# A helical minibinder for ribosomal protein uL29

The target is uL29, a protein of the large ribosomal subunit, from an Acidobacteriota bacterium. The sequence used here may cover only one domain of it.

Target sequence: MKSNNTAELREKTADELQTRERELTEQLFKLRFQRATGRIESPAKMRQVRREIARIKTLLNEKSRA

The binder is an 88-residue miniprotein that meets the target with two helices and a loop.

Starting binder sequence: DRPLTLEEAIEELQALIRLAQAMIRQEQRALRRLRAELRRLKASGKATKEEIERVEREIRVVIRDLKILRNLLAMFKAALAAALAKRQ

Co-folded model of the target and the binder:
Amino acid sequence: MKSNNTAELREKTADELQTRERELTEQLFKLRFQRATGRIESPAKMRQVRREIARIKTLLNEKSRA
Amino acid sequence: DRPLTLEEAIEELQALIRLAQAMIRQEQRALRRLRAELRRLKASGKATKEEIERVEREIRVVIRDLKILRNLLAMFKAALAAALAKRQ
């Protein structure tokens, strides 16, 4: 299990954060599909992925401000 | 943490389809912009090899992402069709 440490994310460039966001969005697609088809992987994992996406969006917003 | 009802599953699959289609449109727009940028860089004569290669890599990433999204969209549509058949 890898840590989703905010400090680690802050070291990344905006491009790296956007790449990470895309990867997590694809993962969330797959988890939502599994839930809709009755093959729930883990509700905790879905919450974890949503939280990390939110952290990345916050950091990207901070980086885009003057 | 309860299983979704059939109607909830249908609604979720429809939402996934709409979101995937929106992301495909976004990636298609990005691809058009990157291809236009690449043409401009090559025509200018001022772009470094590194600048051109960076844009070419970005294009390959977008094309890869489009393939993934289209596969997911096909899966979502097949699952929706199966769910609608169960609803009668």

The site is a helical surface of the target. Its aromatic F29 and F33 lie in the middle, with R22, T25 and E26 toward one end and R32, R35 and A36 toward the other. All structures and effects on binding described here are computed, not measured, and may be mistaken.

Each candidate is made from, and compared with, the best design so far, called the template. At first this is the starting binder. Mutations always refer to the binder.

## Around the target's F29 and F33

The first candidate combines L16E and E27Q in helix 1. The binder's L16 lies against the target's F29, R32 and F33, while its E27 has no lasting contact. The pair is expected to hurt binding severely, and no reliable bound arrangement emerges. The likelier cause is L16E, since a carboxylate buried among aromatic rings gives up water for little in return, though the mutations are not tested separately.

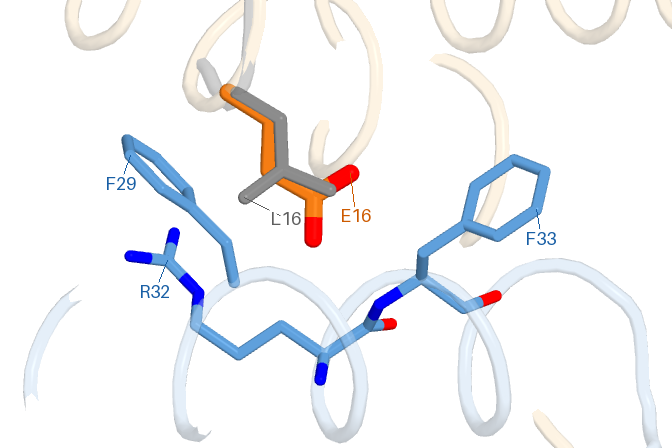
L16E overlaid on the template's pose near target F29, R32 and F33, with the old side chain gray, the new one orange and target residues blue. In every panel, a dashed line is a polar contact in that particular model; the discussion ignores those that don't recur across predictions.

In helix 2, M75Y replaces a methionine that rests on the target's F33. This too is expected to hurt greatly, and the binder's placement becomes uncertain. Aromatic rings can pair well, but a rigid tyrosine probably cannot follow the surface of F33 as flexible methionine does.

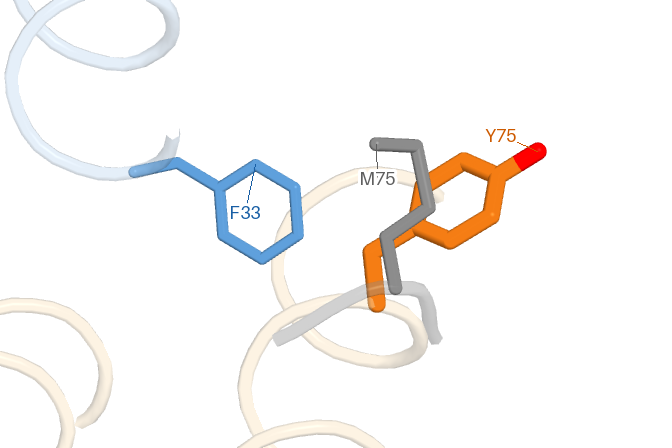
M75Y beside the target's F33.

A15S adds a hydroxyl to a helix 1 alanine that only grazes the target's R32. Predicted binding stays about the same, and the mutation is not kept. The serine forms a hydrogen bond to R32, which may be worth little more than the bonds to water that it replaces.

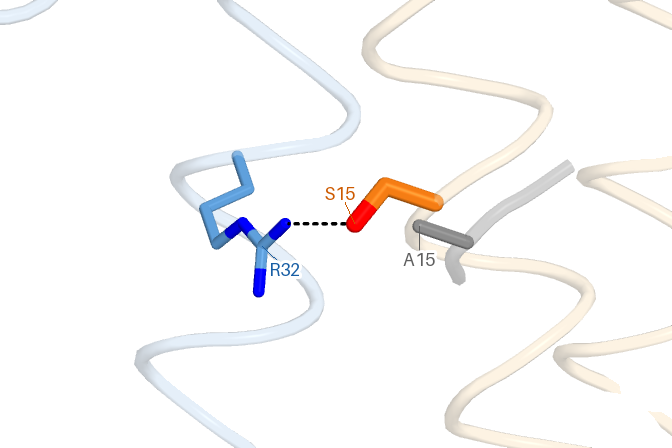
A15S and the target's R32.

The next candidate pairs A20V in helix 1 with M75Q in helix 2. The alanine brushes the target's F29, and the methionine covers its F33. Together the mutations are expected to hurt. The valine now presses against F29 and the glutamine still meets F33, but the binder's F76 loses contact with F29. Valine may crowd that ring, or the polar amide may be a poor substitute for methionine, and the result cannot separate these explanations.

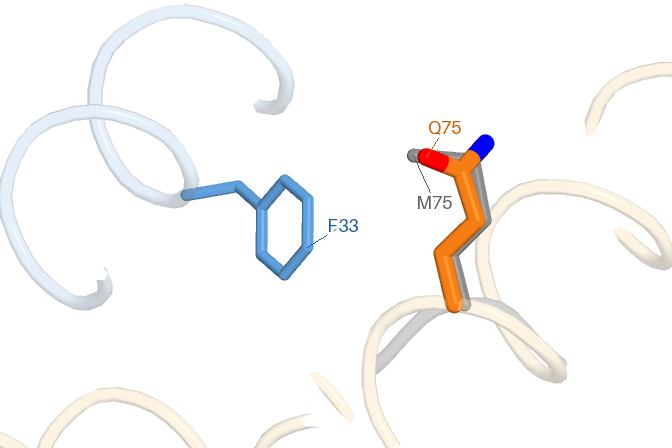
M75Q next to the target's F33.

V61E and A79M alter distant parts of helix 2, where the valine lightly touches the target's R22 and the alanine sits against its F33. The expected effect is to hurt binding badly, and the complex cannot be modelled with confidence. Glutamate might in principle suit a nearby arginine, so suspicion falls more on methionine overfilling the alanine's space, although either mutation could contribute.

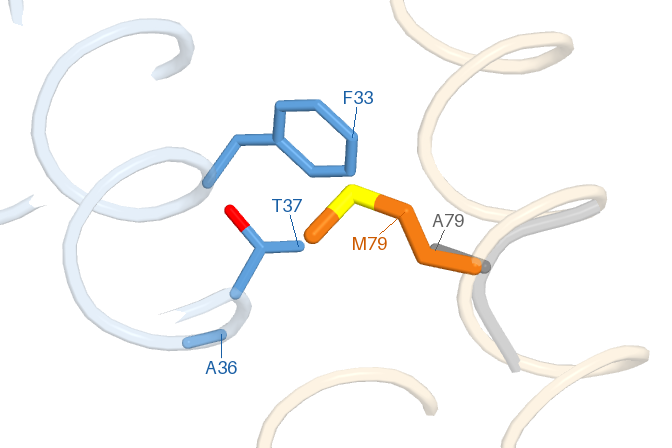
A79M superimposed on the template's pose, with target F33, A36 and T37.

Another candidate combines A15L, at the binder's glancing contact with target R32, and A79P, at its contact with target F33. These mutations are expected to hurt substantially. The leucine still only skims R32, while the proline touches F33 and also the target's T37, so the contacts do not explain the loss. Proline lacks the backbone hydrogen that a helix uses for bonding, and it may distort helix 2.

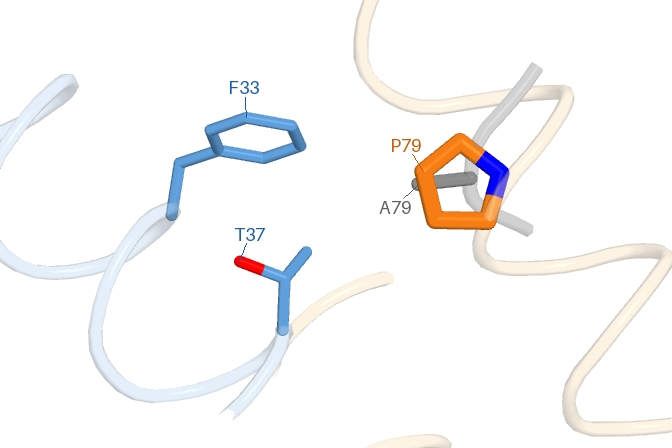
A79P with the target's F33 and T37.

## Helix 1 against the target's R32 and A36

A9W puts the largest side chain in place of a binder alanine that nestles against the target's A36. It is expected to hurt sharply, leaving no dependable binding geometry. Two alanines in contact imply closely spaced backbones, which probably leave no room for an indole ring.

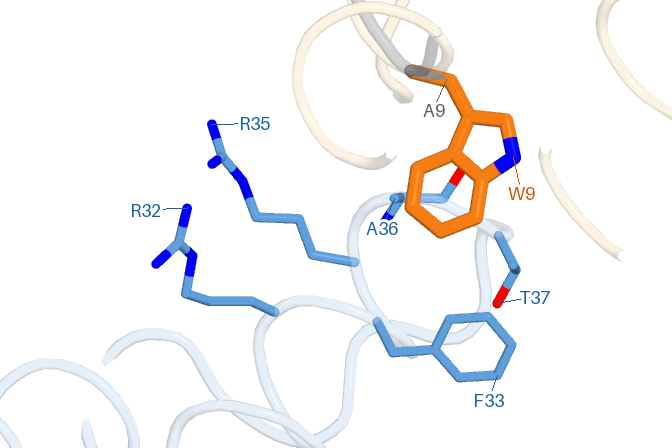
A9W laid onto the template's pose among target R32, F33, R35, A36 and T37.

E12L and L16R come together in the next candidate. The binder's E12 touches the target's R32 and A36 and forms a salt bridge with the arginine, while its L16 lies among target F29, R32 and F33. The combination is expected to hurt a great deal, and no trustworthy complex is obtained. Removing the arginine's acidic partner and placing a positive charge beside it could each be damaging.

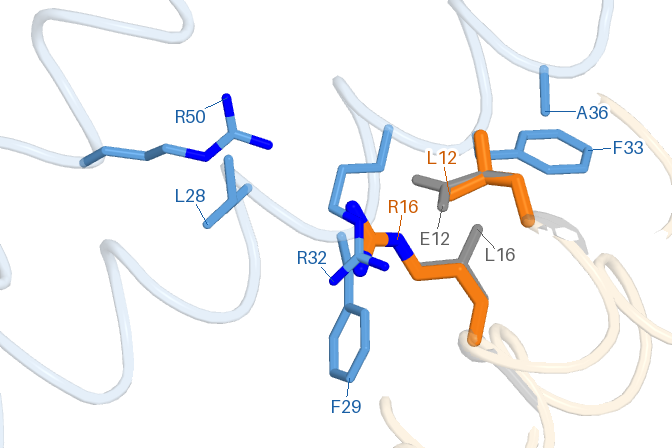
L16R and E12L overlaid on the template's pose, with target residues including F29, R32, F33 and A36.

L16W changes that same leucine alone, offering an aromatic ring to the target's F29, R32 and F33. Although the position stays hydrophobic, the mutation is expected to hurt severely. The binder has no well-defined position on the target. Taken with the glutamate and arginine candidates, this suggests that the site needs both the nonpolar character and the moderate size of leucine.

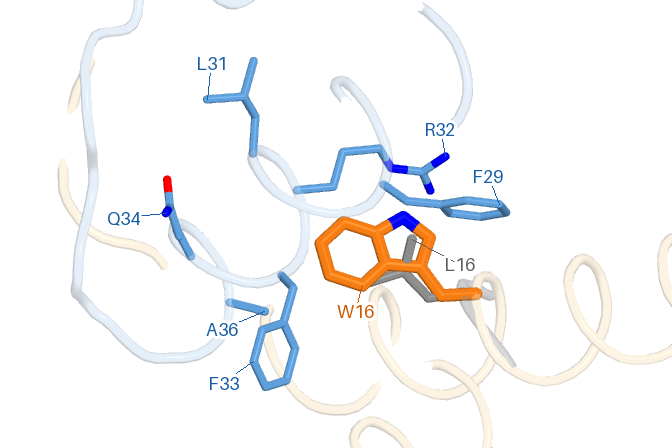
L16W placed on the template's pose, near target residues including F29, R32 and F33.

E12M exchanges the glutamate that meets target R32 and A36 for an uncharged chain of similar length. By itself, this is expected to hurt strongly, with no reliable docking. Both nonpolar replacements at binder position 12 remove the salt bridge, so the charge probably matters more than simply filling the space.

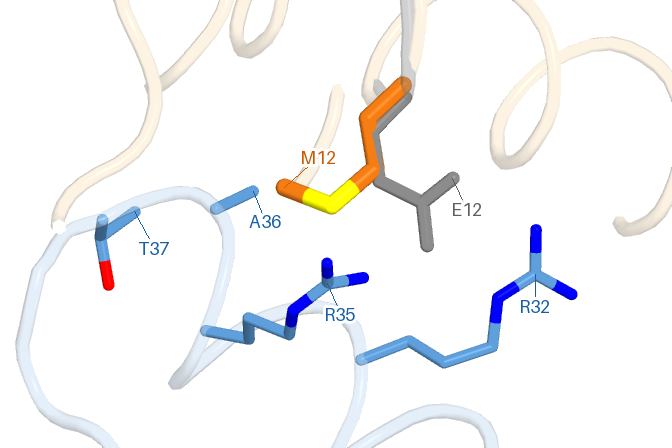
E12M superimposed on the template's pose beside target R32, R35, A36 and T37.

## Along the target helix from T25 to A36

M23D shortens and charges a helix 1 side chain that lies across the target's T25 and F29. The change is expected to be roughly neutral, so the template keeps methionine. Aspartate hardly reaches either residue, but the binder's A20 now settles against F29. That contact may compensate, or the methionine may contribute little in the first place.

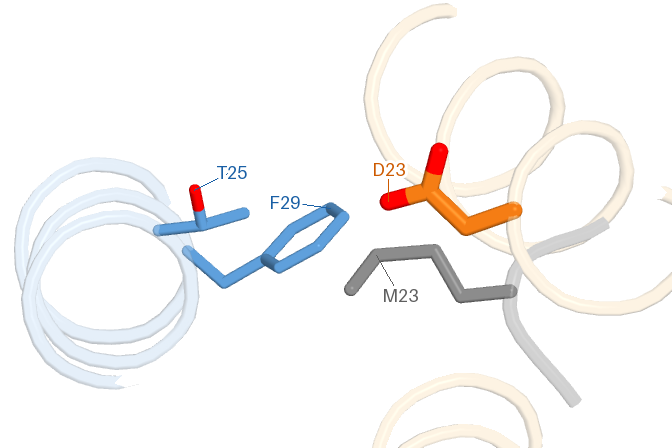
M23D near the target's T25 and F29.

One turn away, L19F replaces a leucine that leans on the target's F29. The mutation is expected to hurt heavily, and the bound arrangement is left in doubt. A broad, rigid ring may be unable to fit beside F29 where a slimmer side chain can.

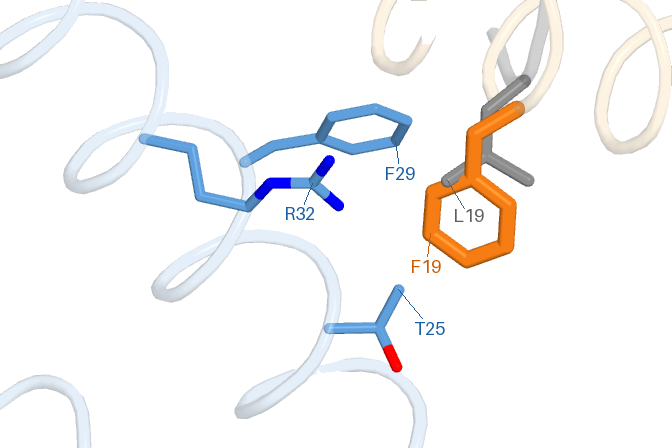
L19F with target T25, F29 and R32.

A9L returns to the alanine facing the target's A36, with a smaller replacement than tryptophan. Even this is expected to hurt greatly, again without a credible model of the complex. The two results suggest that binder position 9 has very little spare room.

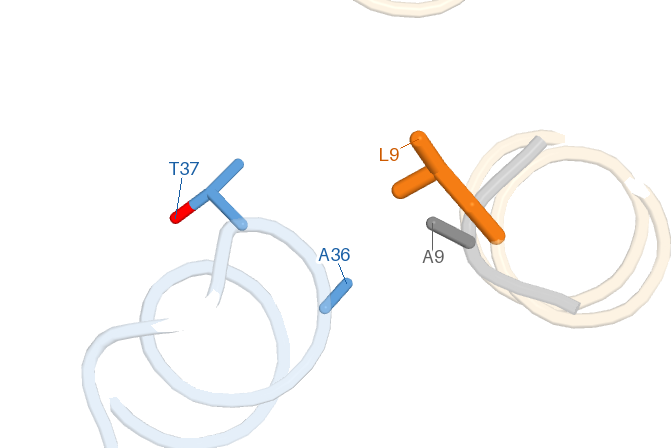
A9L beside the target's A36 and T37.

The next candidate joins L19E in helix 1 with E58M in helix 2. The original leucine contacts the target's F29, and the original glutamate has no consistent partner on the target. The pair is expected to help, and this candidate becomes the template. The binder's E19 keeps the F29 contact and adds a salt bridge to target R32, while its M58 makes no stable contact. Elsewhere, binder D65 lies closer against target R22, and binder L69 meets F29. Glutamate plausibly serves two purposes, with its methylene groups against the ring and its carboxylate toward the arginine. A share of the gain could still belong to E58M, since neither mutation is tried alone.

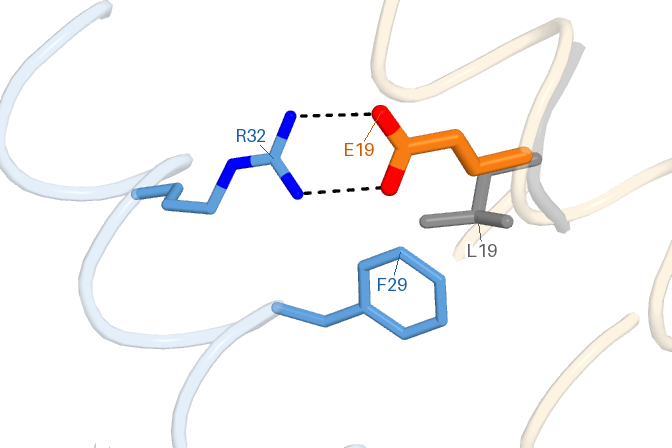
L19E with the target's F29 and R32.

## The target's R22, E26 and their neighbors

On the template carrying L19E and E58M, D65F replaces a helix 2 aspartate that touches the target's R22 and forms a salt bridge with it. This is expected to help greatly, and the mutation is carried forward. The phenylalanine lies against target R22 and T25. The binder's R54 and V61 gain contacts with the target's D15 and T19, respectively, while binder M23 leaves target F29.

The ring probably covers the nonpolar parts of arginine and threonine better than aspartate can. It also removes a negative charge that sits near the target's E26 in the starting complex, so relief from repulsion may help repay the lost salt bridge.

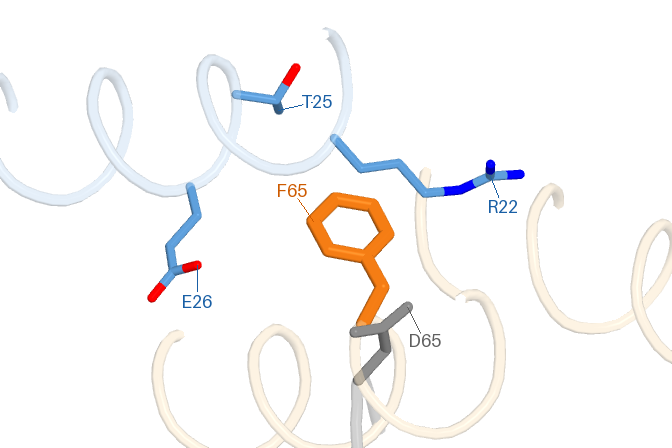
D65F among the target's R22, T25 and E26.

M23G and E27N are made together in helix 1. In the new template, the methionine only brushes target T25, whereas the glutamate now lies against target R22 in a salt bridge. Little change in binding is expected, and neither mutation is kept. Glycine has no lasting contact, and asparagine makes a hydrogen bond to R22. This agrees with a minor role for binder position 23 and suggests that a neutral polar partner can serve at position 27.

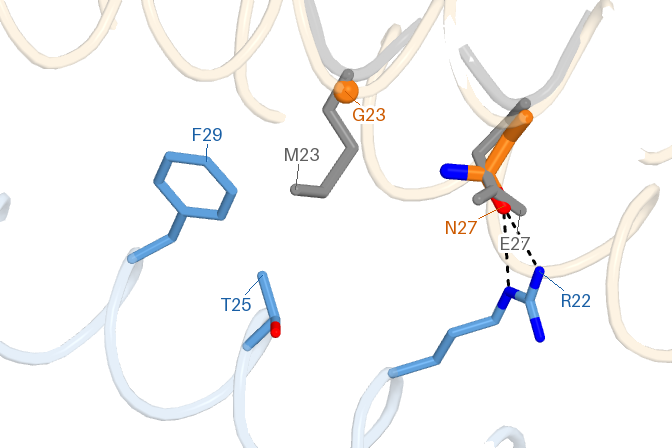
E27N and M23G with target R22, T25 and F29.

I68R introduces a positive charge where a helix 2 isoleucine touches the target's E26. It is expected neither to help nor to hurt appreciably, so isoleucine stays. Arginine preserves the contact and adds a salt bridge to E26, but the cost of desolvating the charges and ordering a long side chain may cancel the attraction.

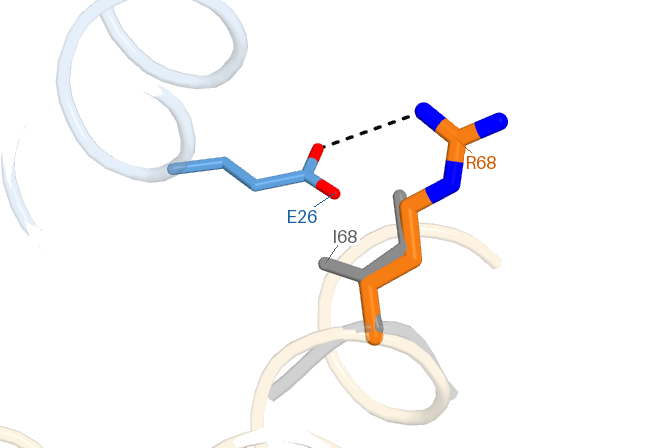
I68R next to the target's E26.

A20Y enlarges a helix 1 alanine that, in this template, sits directly against the target's F29. The mutation is expected to hurt severely. Tyrosine touches F29, but the binder's L72 and F76 both lose their contacts with it. The valine candidate also loses the F76 contact, which suggests that bulk at binder position 20 keeps helix 2 away from this ring.

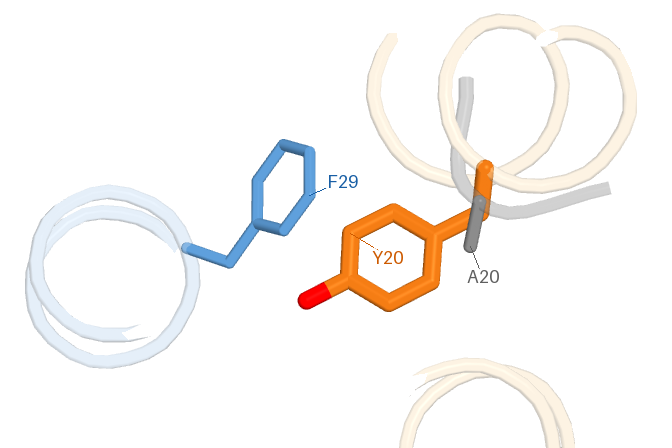
A20Y beside the target's F29.

## The interface as a whole

The best design in the series carries L19E, E58M and D65F, and is predicted to bind far better than the starting binder.

Final binder sequence: DRPLTLEEAIEELQALIREAQAMIRQEQRALRRLRAELRRLKASGKATKEEIERVERMIRVVIRFLKILRNLLAMFKAALAAALAKRQ

Its interface is modelled with confidence. At one end, the binder's loop residue L4 touches target R35 and A36. At the other, binder R54 and M58 both meet target D15, with R54 forming a salt bridge.

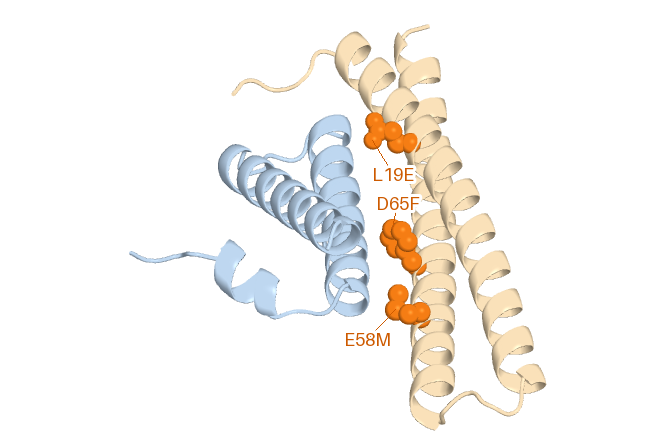
The whole final complex, with the target pale blue, the binder pale orange and the side chains that differ from the start shown as orange spheres.

The predictions favor a closely fitted nonpolar surface around the target's F29 and F33, supplied by binder L13, L16, L69, L72, M75 and F76. Of these, only L16 and M75 are varied, so the case for the others rests on their modelled contacts. Small residues appear to be part of the fit, with alanine preferred at binder positions 9, 20 and 79.

Beside this core, the target's R32 favors acidic partners, with glutamate at binder position 12 and probably at 19. Near the target's R22 and T25, phenylalanine at binder position 65 is strongly preferred to aspartate. Binder positions 23, 27 and 68 appear more tolerant, and an added hydrogen bond at 15 or salt bridge at 68 brings no clear predicted gain.

The predictions argue against new aromatic rings at binder positions 9, 16, 19, 20 and 75, charge at 16, loss of the acid at 12, and proline at 79. They favor keeping the close fit around the target's phenylalanines and placing added hydrophobic bulk against its R22 and T25.